# Antibody Fv design against BolA from Saprolegniaceae

Target, the BolA protein from Saprolegniaceae: MMLRRSGRVATLAAVRSFATTAEESMRASLLKALDATHVQVDDISGGCGSMYKIEVVSPAFEGKSRVAQHRLVNEVIKEEIGGMHGLTVKTWTPAQYKPAA

Starting Fv, numbered sequentially along each chain: VH: DVQLQESGPSLVKPSQTLSLTCSVTGDSNPKSLLSWIRKFPGNRLEYMGFVNADEIYYYNPSLKSRISITRDTSKNQYYLDLNSVTTEDTATYYCANNPAEYWGQGTLVTVSA VL: DIVLTQSPATLSVTPGNSVSLSCRASQSVGNLLHWYQQKSHESPRLLIKYRSTRLSGIPSRFSGSGSGTDFTLSINSVETEDFGMYFCQQILGLSSTFGGGTKLEIK

The predicted pose of the binder on its target:
């Protein structure tokens, strides 16, 4: 695994040469596996790694129910879910996420 | 349509740095990943790593100390640097989107003394 | 790394016959598997994504099936343009891996 697990919060500059958190690792996995156009992963447990909020926009969700969309997300992060006590997932297709204007 | 095209030297000496450019033209998803993949003699494919528009990147652990993948957002160009090459790095190098529906034509790089 | 083993290494077939190509993963990858074709002097071509979704323009004679560790690419009534190399790719891991390929050739 090329990503570091130091637990440090990544900078807000949107450029991360080395991943240092589980957030960064899950974000990269979702971007790659689901061809996602937007991924947000937030540790909402104050850095303890036990509670997360995950938002994913992906064309892989088109034509799928919300349950099926969440199942795809869970499949990608299956190993990480084992260490969580709580997880909130929100999913959109690209059309749903961008204003219709 | 999206087109990808690799460019760079076809011959590199051992211990030097292999440097390649991937130029992307046409209507591409600016959020999509750009991957580098190589094909060795004997048809073995190796995924080298990726970078996206937000400079989130990943490098194959087998290459991690030797590889750099970067992007110039203003030119829609992506770069592969592989340092300290050996003859075992002789391969055809490709850039591709994700999922890899579009591939460059590939460039054969030979590492030879 | 997740190892993908493709079999057979070479498959000789008369056009018009149907074939199945196997890809086996060393651990479960769910449905996160892609199939590619590569003809001589060409770049790889994505045929099937996520186990069974055919890309636009791919003939319906191509289909993907399986899940977990065992995957199959089926080609019904092989045509002469189908000869070439076929690769599977798992996409569960950040460092995706490819199978060693199956060469489909004329008998």
């Amino acid at each position: 695994m090329m990503l570091r697990r130091s637990g440090r919060v990544a900078t807000l500059a949107a450029v991360r040469s080395f991943a240092t958190t589980a957030e960064e690792s899950m974000r990269a996995s979702l971007l790659k596996a689901l061809d996602a156009t937007h991924v947000q992963v937030d540790d909402i447990s104050g850095g303890c790694g036990s509670m997360y909020k995950i938002e994913v926009v992906s064309p892989a969700f088109e034509g799928k129910s919300r349950v099926a969309q969440h199942r795809l997300v869970n499949e990608v992060i299956k190993e990480e879910i084992g260490g969580m006590h709580g997880l909130t997932v929100k999913t959109w297709t690209p059309a749903q996420y961008k204003p219709a204007a | 349509d999206v087109q990808l095209q690799e460019s760079g030297p076809s011959l590199v000496k051992p211990s030097q740095t292999l440097s390649l450019t991937c130029s992307v033209t046409g209507d591409s998803n600016p959020k999509s990943l750009l991957s580098w993949i190589r094909k060795f003699p004997g048809n073995r494919l190796e995924y080298m790593g990726f970078v996206n528009a937000d400079e989130i990147y990943y490098y194959n652990p087998s290459l991690k100390s030797r590889i750099s993948i970067t992007r110039d957002t203003s030119k829609n160009q992506y770069y592969l640097d592989l340092n300290s090459v050996t003859t075992e790095d002789t391969a055809t190098y490709y850039c591709a989107n994700n999922p890899a529906e579009y591939w460059g034509q590939g460039t054969l790089v030979t590492v030879s003394a | 790394d997740i190892v993908l083993t493709q079999s057979p290494a070479t498959l000789s077939v008369t056009p018009g016959n149907s074939v199945s190509l196997s890809c086996r993963a060393s651990q479960s990858v769910g449905n996160l598997l892609h199939w590619y074709q590569q003809k001589s002097h060409e770049s790889p071509r994505l045929l099937i994504k996520y186990r069974s979704t055919r890309l636009s323009g791919i003939p319906s004679r191509f289909s993907g099936s399986g899940s977990g560790t065992d995957f199959t690419l089926s080609i019904n009534s092989v045509e002469t343009e189908d000869f070439g190399m076929y690769f599977c790719q798992q996409i569960l891991g950040l460092s995706s891996t490819f199978g060693g390929g199956t060469k489909l050739e004329i008998k």

All structures and effects described here were computed rather than measured, with each outcome drawn from a comparison of predicted interfaces.

## The target helix carrying R27 and K32

Round 1 tested light I91Y in CDR-L3, where the isoleucine only grazed target K32 and A33. Predicted affinity was essentially unchanged, and the starting Fv remained the working design. The tyrosine packed against both residues, but the pose shifted and heavy K31 lost its contact with target T37. The local gain may have been offset by that loss.

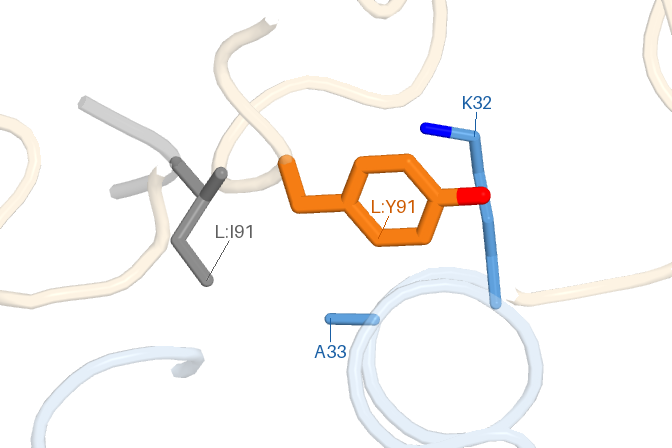
Light I91Y beside target K32 and A33, with the old side chain in gray, the new one in orange and target residues in blue. Throughout, dashed lines are the polar contacts of just the one model drawn; the description keeps to bonds found in a majority of the models.

In round 2, heavy I56E replaced a CDR-H2 isoleucine that lay against target R27 and L31. Predicted affinity held level, so the mutation was not kept. The glutamate formed a salt bridge with R27. In the shifted pose, heavy F50 reached target L31, light S28 hydrogen-bonded to target E79, and the light I91 backbone bonded to target K32. However, heavy Y47 left K32 and light L94 left target A28, suggesting an even exchange of old contacts for new.

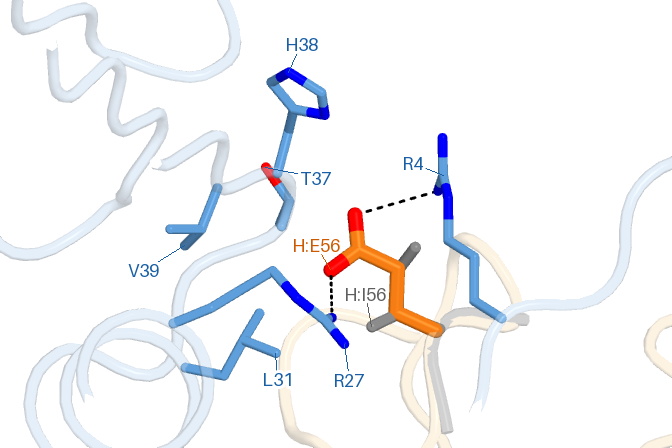
Heavy I56E near target R27, L31 and T37, with the old binder laid onto the new pose.

## The loops facing target K32, A33 and V76

Round 3 combined heavy Y57D/N98F with light V29P. Heavy Y57 had rested on target R16, and heavy N98 in CDR-H3 had hydrogen-bonded to the backbone of target K32, while light V29 had no consistent contact. Predicted affinity decreased, and the set was dropped. The variant could not be placed reliably on the target. Phenylalanine cannot make the asparagine's side-chain hydrogen bond, and proline might have distorted CDR-L1, but the three effects could not be separated.

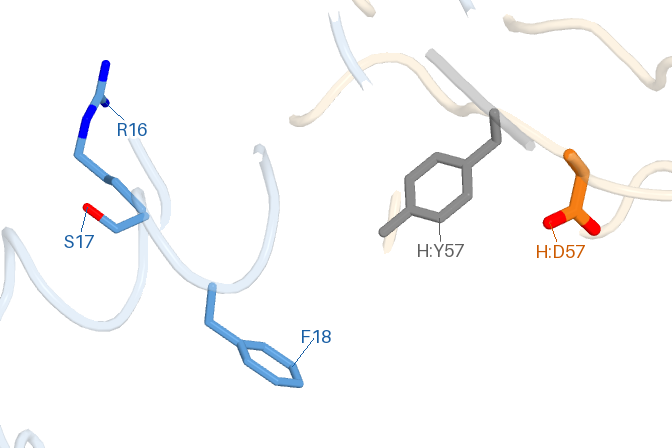
Heavy Y57D with target R16, S17 and F18.

Heavy F50I and light L32P/Y50F came together in round 4. Heavy F50 had packed against target K32, light L32 against target E75 and V76, and light Y50 had hydrogen-bonded to the backbone of target A33. The decrease in predicted affinity was large, and none was retained. No dependable pose emerged. The set removed an aromatic face and a hydrogen-bonding hydroxyl while constraining a loop with proline, and any of these could have mattered.

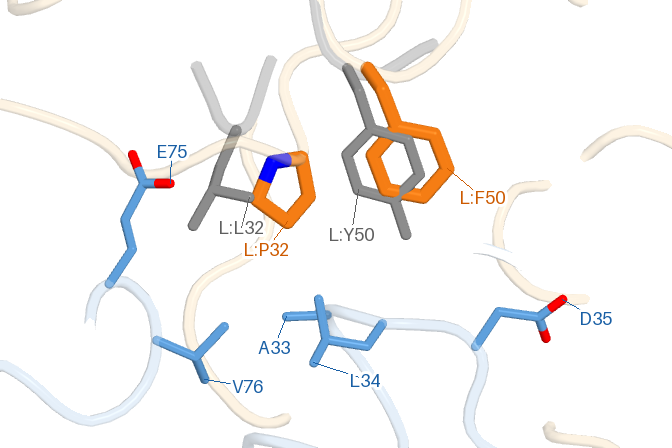
Light L32P/Y50F near target A33, E75 and V76, with the variant laid onto the earlier design's pose.

Round 5 changed only the CDR-L1 leucine that covered target E75 and V76, through light L32A. Predicted affinity decreased, and the leucine stayed. The model no longer settled on a binding arrangement. Alanine was probably too short to cover the valine and the hydrocarbon part of the glutamate, which pointed to a need for a substantial nonpolar side chain here.

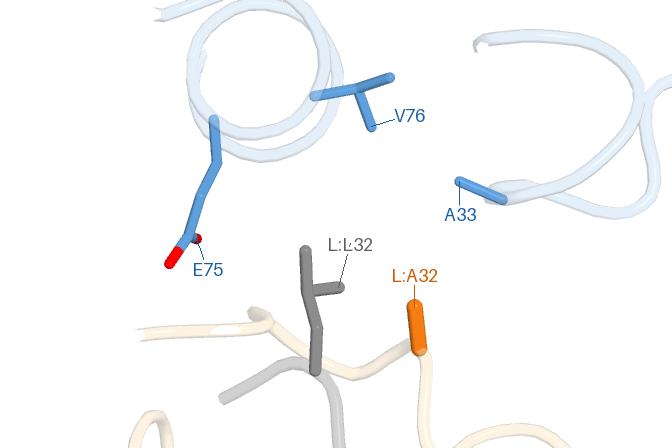
Light L32A with target A33, E75 and V76.

Round 6 paired heavy L33F/Y58L with light L32D. Heavy L33 had lain against target K32, heavy Y58 had no regular partner, and light L32 had covered target E75 and V76. A steep decrease in predicted affinity ruled the combination out. Its placement was uncertain. Aspartate would have put a negative charge beside E75 and removed nonpolar cover from V76, consistent with the alanine result, although the heavy mutations may also have contributed.

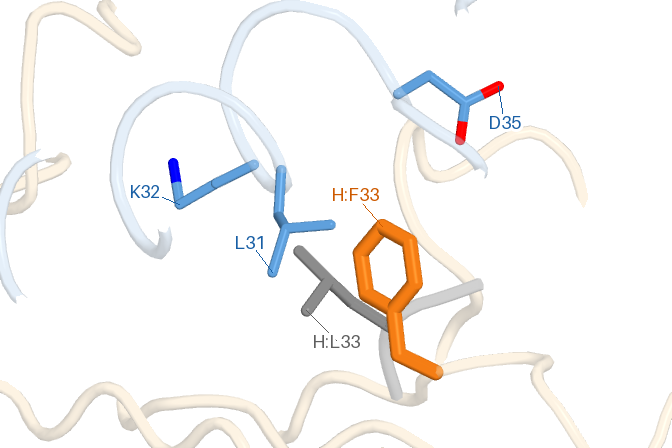
Heavy L33F near target L31, K32 and D35, with the variant laid onto the earlier design's pose.

## CDR-H1 and the target strand at T37

Round 7 introduced heavy K31R, exchanging a lysine that packed on target T37 for another long, positive side chain. There was no appreciable change in predicted affinity, and the working design kept its lysine. In a shifted pose, arginine preserved the packing and added a hydrogen bond to the T37 backbone. Such a bond may be worth little if water can satisfy the same groups.

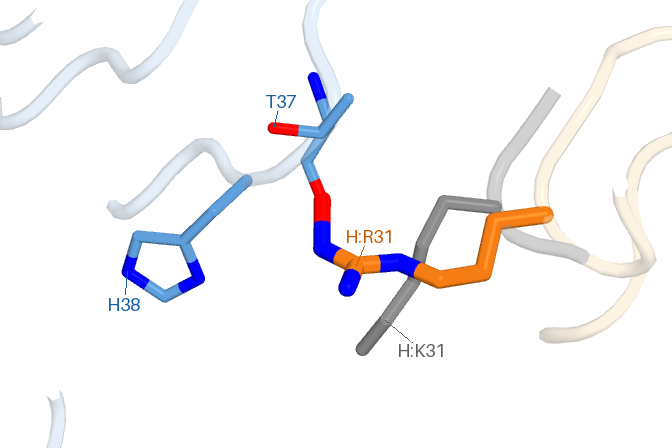
Heavy K31R with target T37 and H38.

In round 8, heavy K31Y put an aromatic ring in place of the same lysine against target T37. Predicted affinity again stayed about where it was, and the mutation was set aside. The pose shifted, with tyrosine also packing on T37. Since lysine, arginine and tyrosine performed alike, the position seemed not to depend on charge.

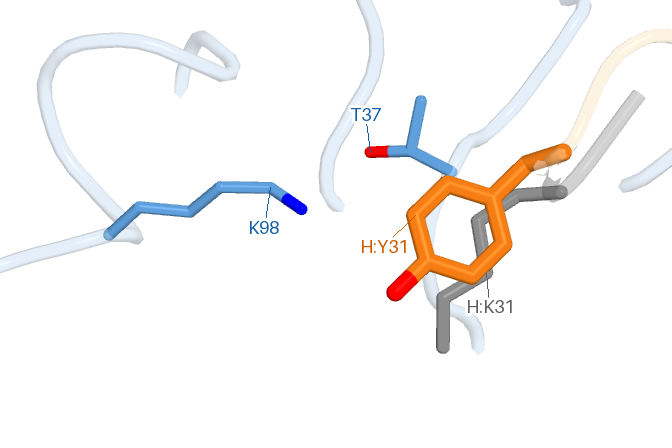
Heavy K31Y with target T37 and K98.

## The residues surrounding target K32

Light L94P, in round 9, altered a CDR-L3 leucine that touched target A28 and K32. The variant roughly matched the working design in predicted affinity and was not adopted. Proline sat against target A28 and S29 instead. As the pose adjusted, heavy F50 gained packing on target A28 and L31, and heavy Y58 on A28. These contacts may have compensated for the one lost with K32.

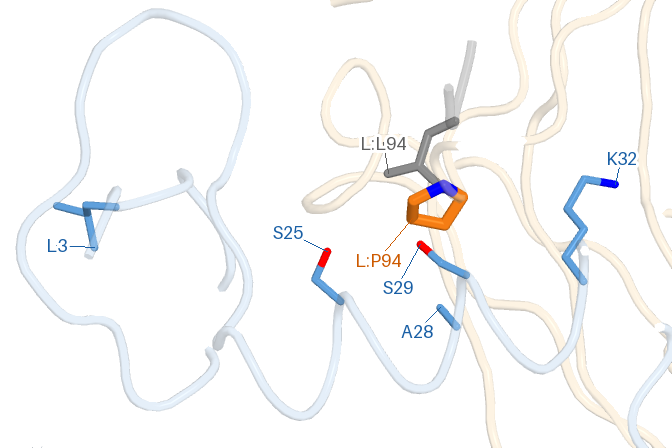
Light L94P near target A28, S29 and K32.

Round 10 made heavy F50D, replacing the CDR-H2 ring that lay against target K32 with a short acid. Predicted affinity decreased, so phenylalanine was retained. No trustworthy pose was obtained. An acid near a lysine can look attractive, but the ring probably served to cover the lysine's hydrocarbon stem, which aspartate could not do. The result also fitted round 4, where isoleucine replaced this ring alongside other mutations.

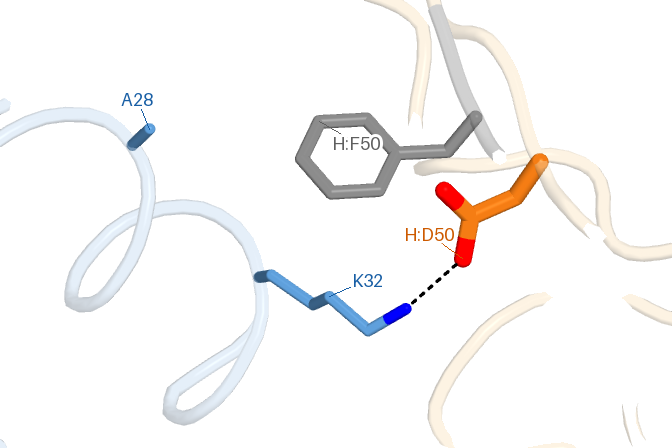
Heavy F50D with target A28 and K32.

Round 11 returned to the isoleucine that brushed target K32 and A33, with light I91F. Predicted affinity decreased sharply, and the mutation was rejected. The complex had no well-defined pose. Bulk alone was an unlikely cause, because the slightly larger tyrosine had been tolerated. The two rings differ only by a hydroxyl, and the contacts did not explain the gap.

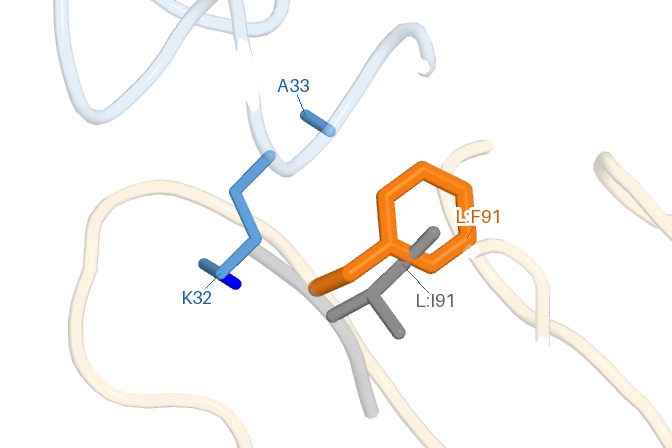
Light I91F with target K32 and A33.

Round 12 brought together heavy K31R/P99G and light S96D. Heavy K31 had packed on target T37 and heavy P99 on target D35, while light S96 in CDR-L3 had hardly reached target K32. Predicted affinity increased, and all three mutations entered the working design.

Light D96 packed against K32 and formed a salt bridge with it. Heavy G99 made a backbone hydrogen bond to D35, and heavy R31 repeated the T37 contacts of round 7. With the shift in pose, light I91 settled onto target A33, while heavy N98 lost its bond to the K32 backbone. Since K31R alone had been neutral, the salt bridge and the more flexible CDR-H3 backbone were the likelier contributors, though neither was isolated.

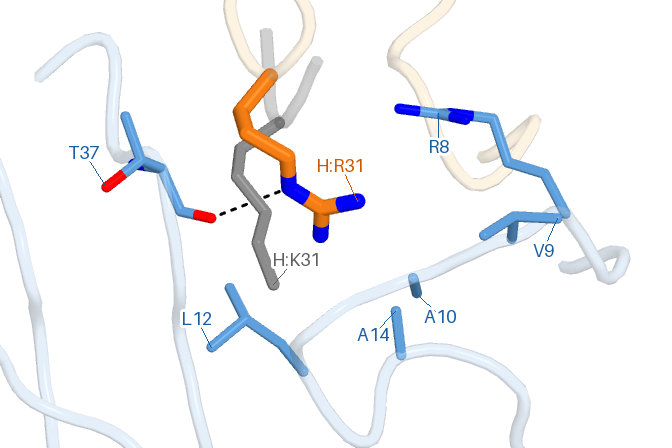
Heavy K31R with nearby target residues, including R8, L12 and T37.

## CDR-H2 and target L31

Round 13 tested heavy N52F, at an asparagine that made only marginal contact with target L31. The mutation increased predicted affinity and was carried forward. Phenylalanine packed on L31, plausibly giving that leucine a better nonpolar partner than the small amide had been.

The pose moved as well. Heavy E55 formed a salt bridge with target R27, and heavy I56 packed on target A28. Heavy S32 lost a hydrogen bond to target D35, and heavy R31 left target T37 to lie near the like-charged R27. The gain despite these costs suggested that the T37 contact was dispensable.

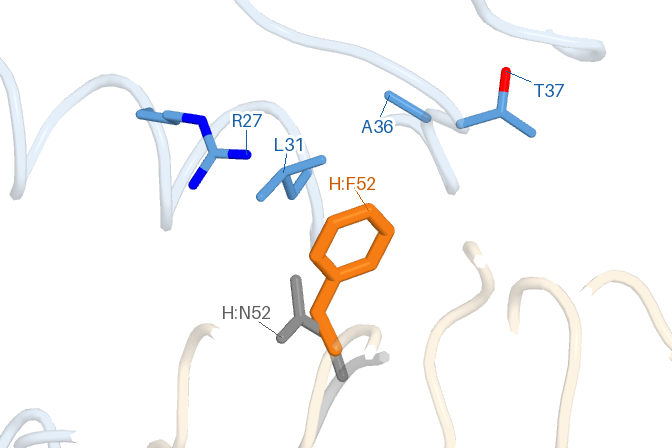
Heavy N52F with target R27, L31, A36 and T37.

## CDR-L1 and target E75

Round 14 combined heavy Y58I with light N31R/D96E. Heavy Y58 had skimmed target T11 and L12, light N31 had made a backbone hydrogen bond to target E75, and light D96 had formed the salt bridge with target K32. Predicted affinity decreased by a wide margin, leaving the working design as it was.

Light R31 formed a salt bridge with E75, light E96 kept the one with K32, and heavy I58 grazed target E24. The shifted pose brought heavy R31 and F52 onto target T37 and let light S28 bond to target E79. It also broke the packing of heavy Y47 on K32, heavy I56 on target A28 and light L32 on E75. The longer charged side chains may have displaced these contacts, but no single mutation could be blamed. Salt bridges alone were evidently a poor guide to the outcome.

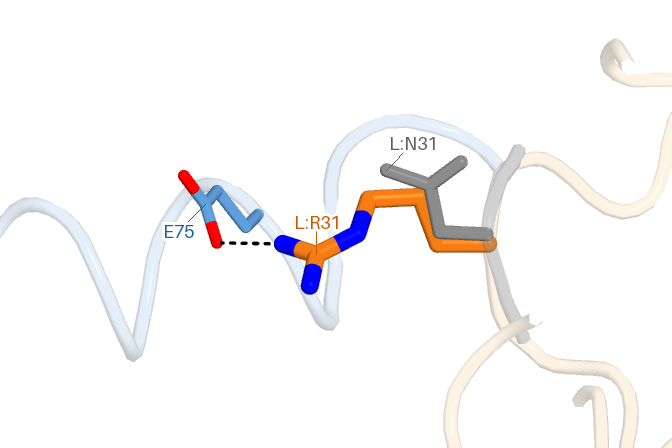
Light N31R with target E75, with the old binder laid onto the new pose.

In round 15, light N31S shortened the asparagine whose backbone bonded to target E75. An increase in predicted affinity followed, and serine joined the working design. The pose shifted, but the backbone bond survived and the serine side chain added its own hydrogen bond to E75. A short hydroxyl probably suited a glutamate already held close to the loop's backbone.

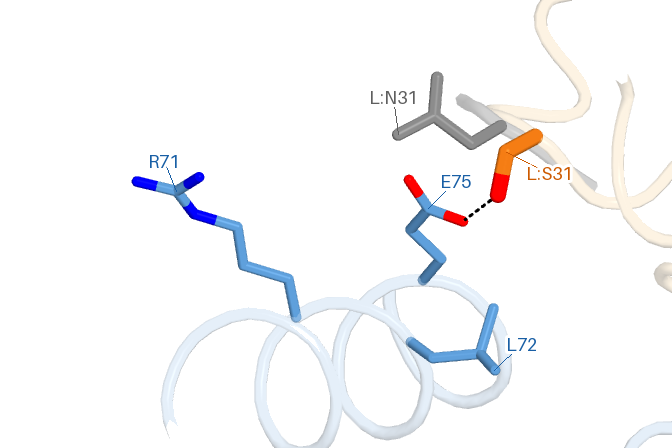
Light N31S with target R71, L72 and E75.

Round 16 tried light G30S at the neighboring glycine, which had only slight contact with target E75. Predicted affinity scarcely moved, and glycine was kept. Serine packed on E75, and in the shifted pose light Y50 met target L72, light T53 hydrogen-bonded to target K64, and the heavy G99 backbone bonded to target D35. Why these additions brought no gain was not apparent from the contacts.

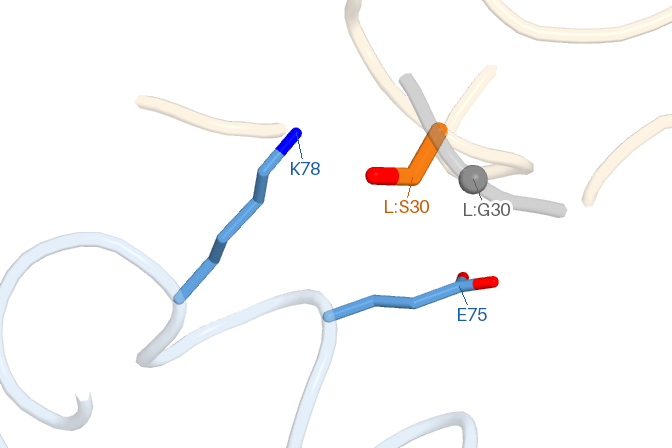
Light G30S with target E75 and K78.

## The whole interface

The best design was the working design from round 15, carrying heavy K31R/N52F/P99G and light N31S/S96D. Its predicted affinity was far higher than that of the starting Fv, and its interface was modelled with confidence.

Its sequence: VH: DVQLQESGPSLVKPSQTLSLTCSVTGDSNPRSLLSWIRKFPGNRLEYMGFVFADEIYYYNPSLKSRISITRDTSKNQYYLDLNSVTTEDTATYYCANNGAEYWGQGTLVTVSA VL: DIVLTQSPATLSVTPGNSVSLSCRASQSVGSLLHWYQQKSHESPRLLIKYRSTRLSGIPSRFSGSGSGTDFTLSINSVETEDFGMYFCQQILGLSDTFGGGTKLEIK

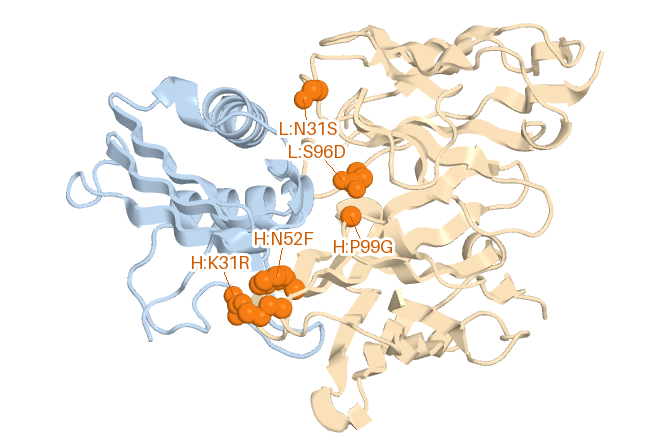
The final complex, with the target in pale blue, the binder in pale orange and side chains that differ from the start as orange spheres.

## What the target wants from a binder

The predictions favored an interface centered on target K32, with heavy L33, Y47 and F50 and light L94 packed around it and an aspartate at light 96 meeting its charge. Along the same helix, they favored a phenylalanine at heavy 52 against target L31. Heavy E55 paired with target R27, and light Y50 bonded to the A33 backbone, although neither binder residue was mutated alone.

At the target's E75 and V76 patch, the preferred arrangement was a leucine at light 32 for nonpolar cover and a serine at light 31 for hydrogen bonding. Heavy 31, heavy 56 and light 94 tolerated the substitutions tried.

The predictions argued against shrinking light L32, replacing heavy F50 with an acid, or placing phenylalanine at light 91. The set that put longer charged side chains at light 31 and 96 also fared badly. Overall, they favored adding polar contacts where the surrounding nonpolar packing could stay intact.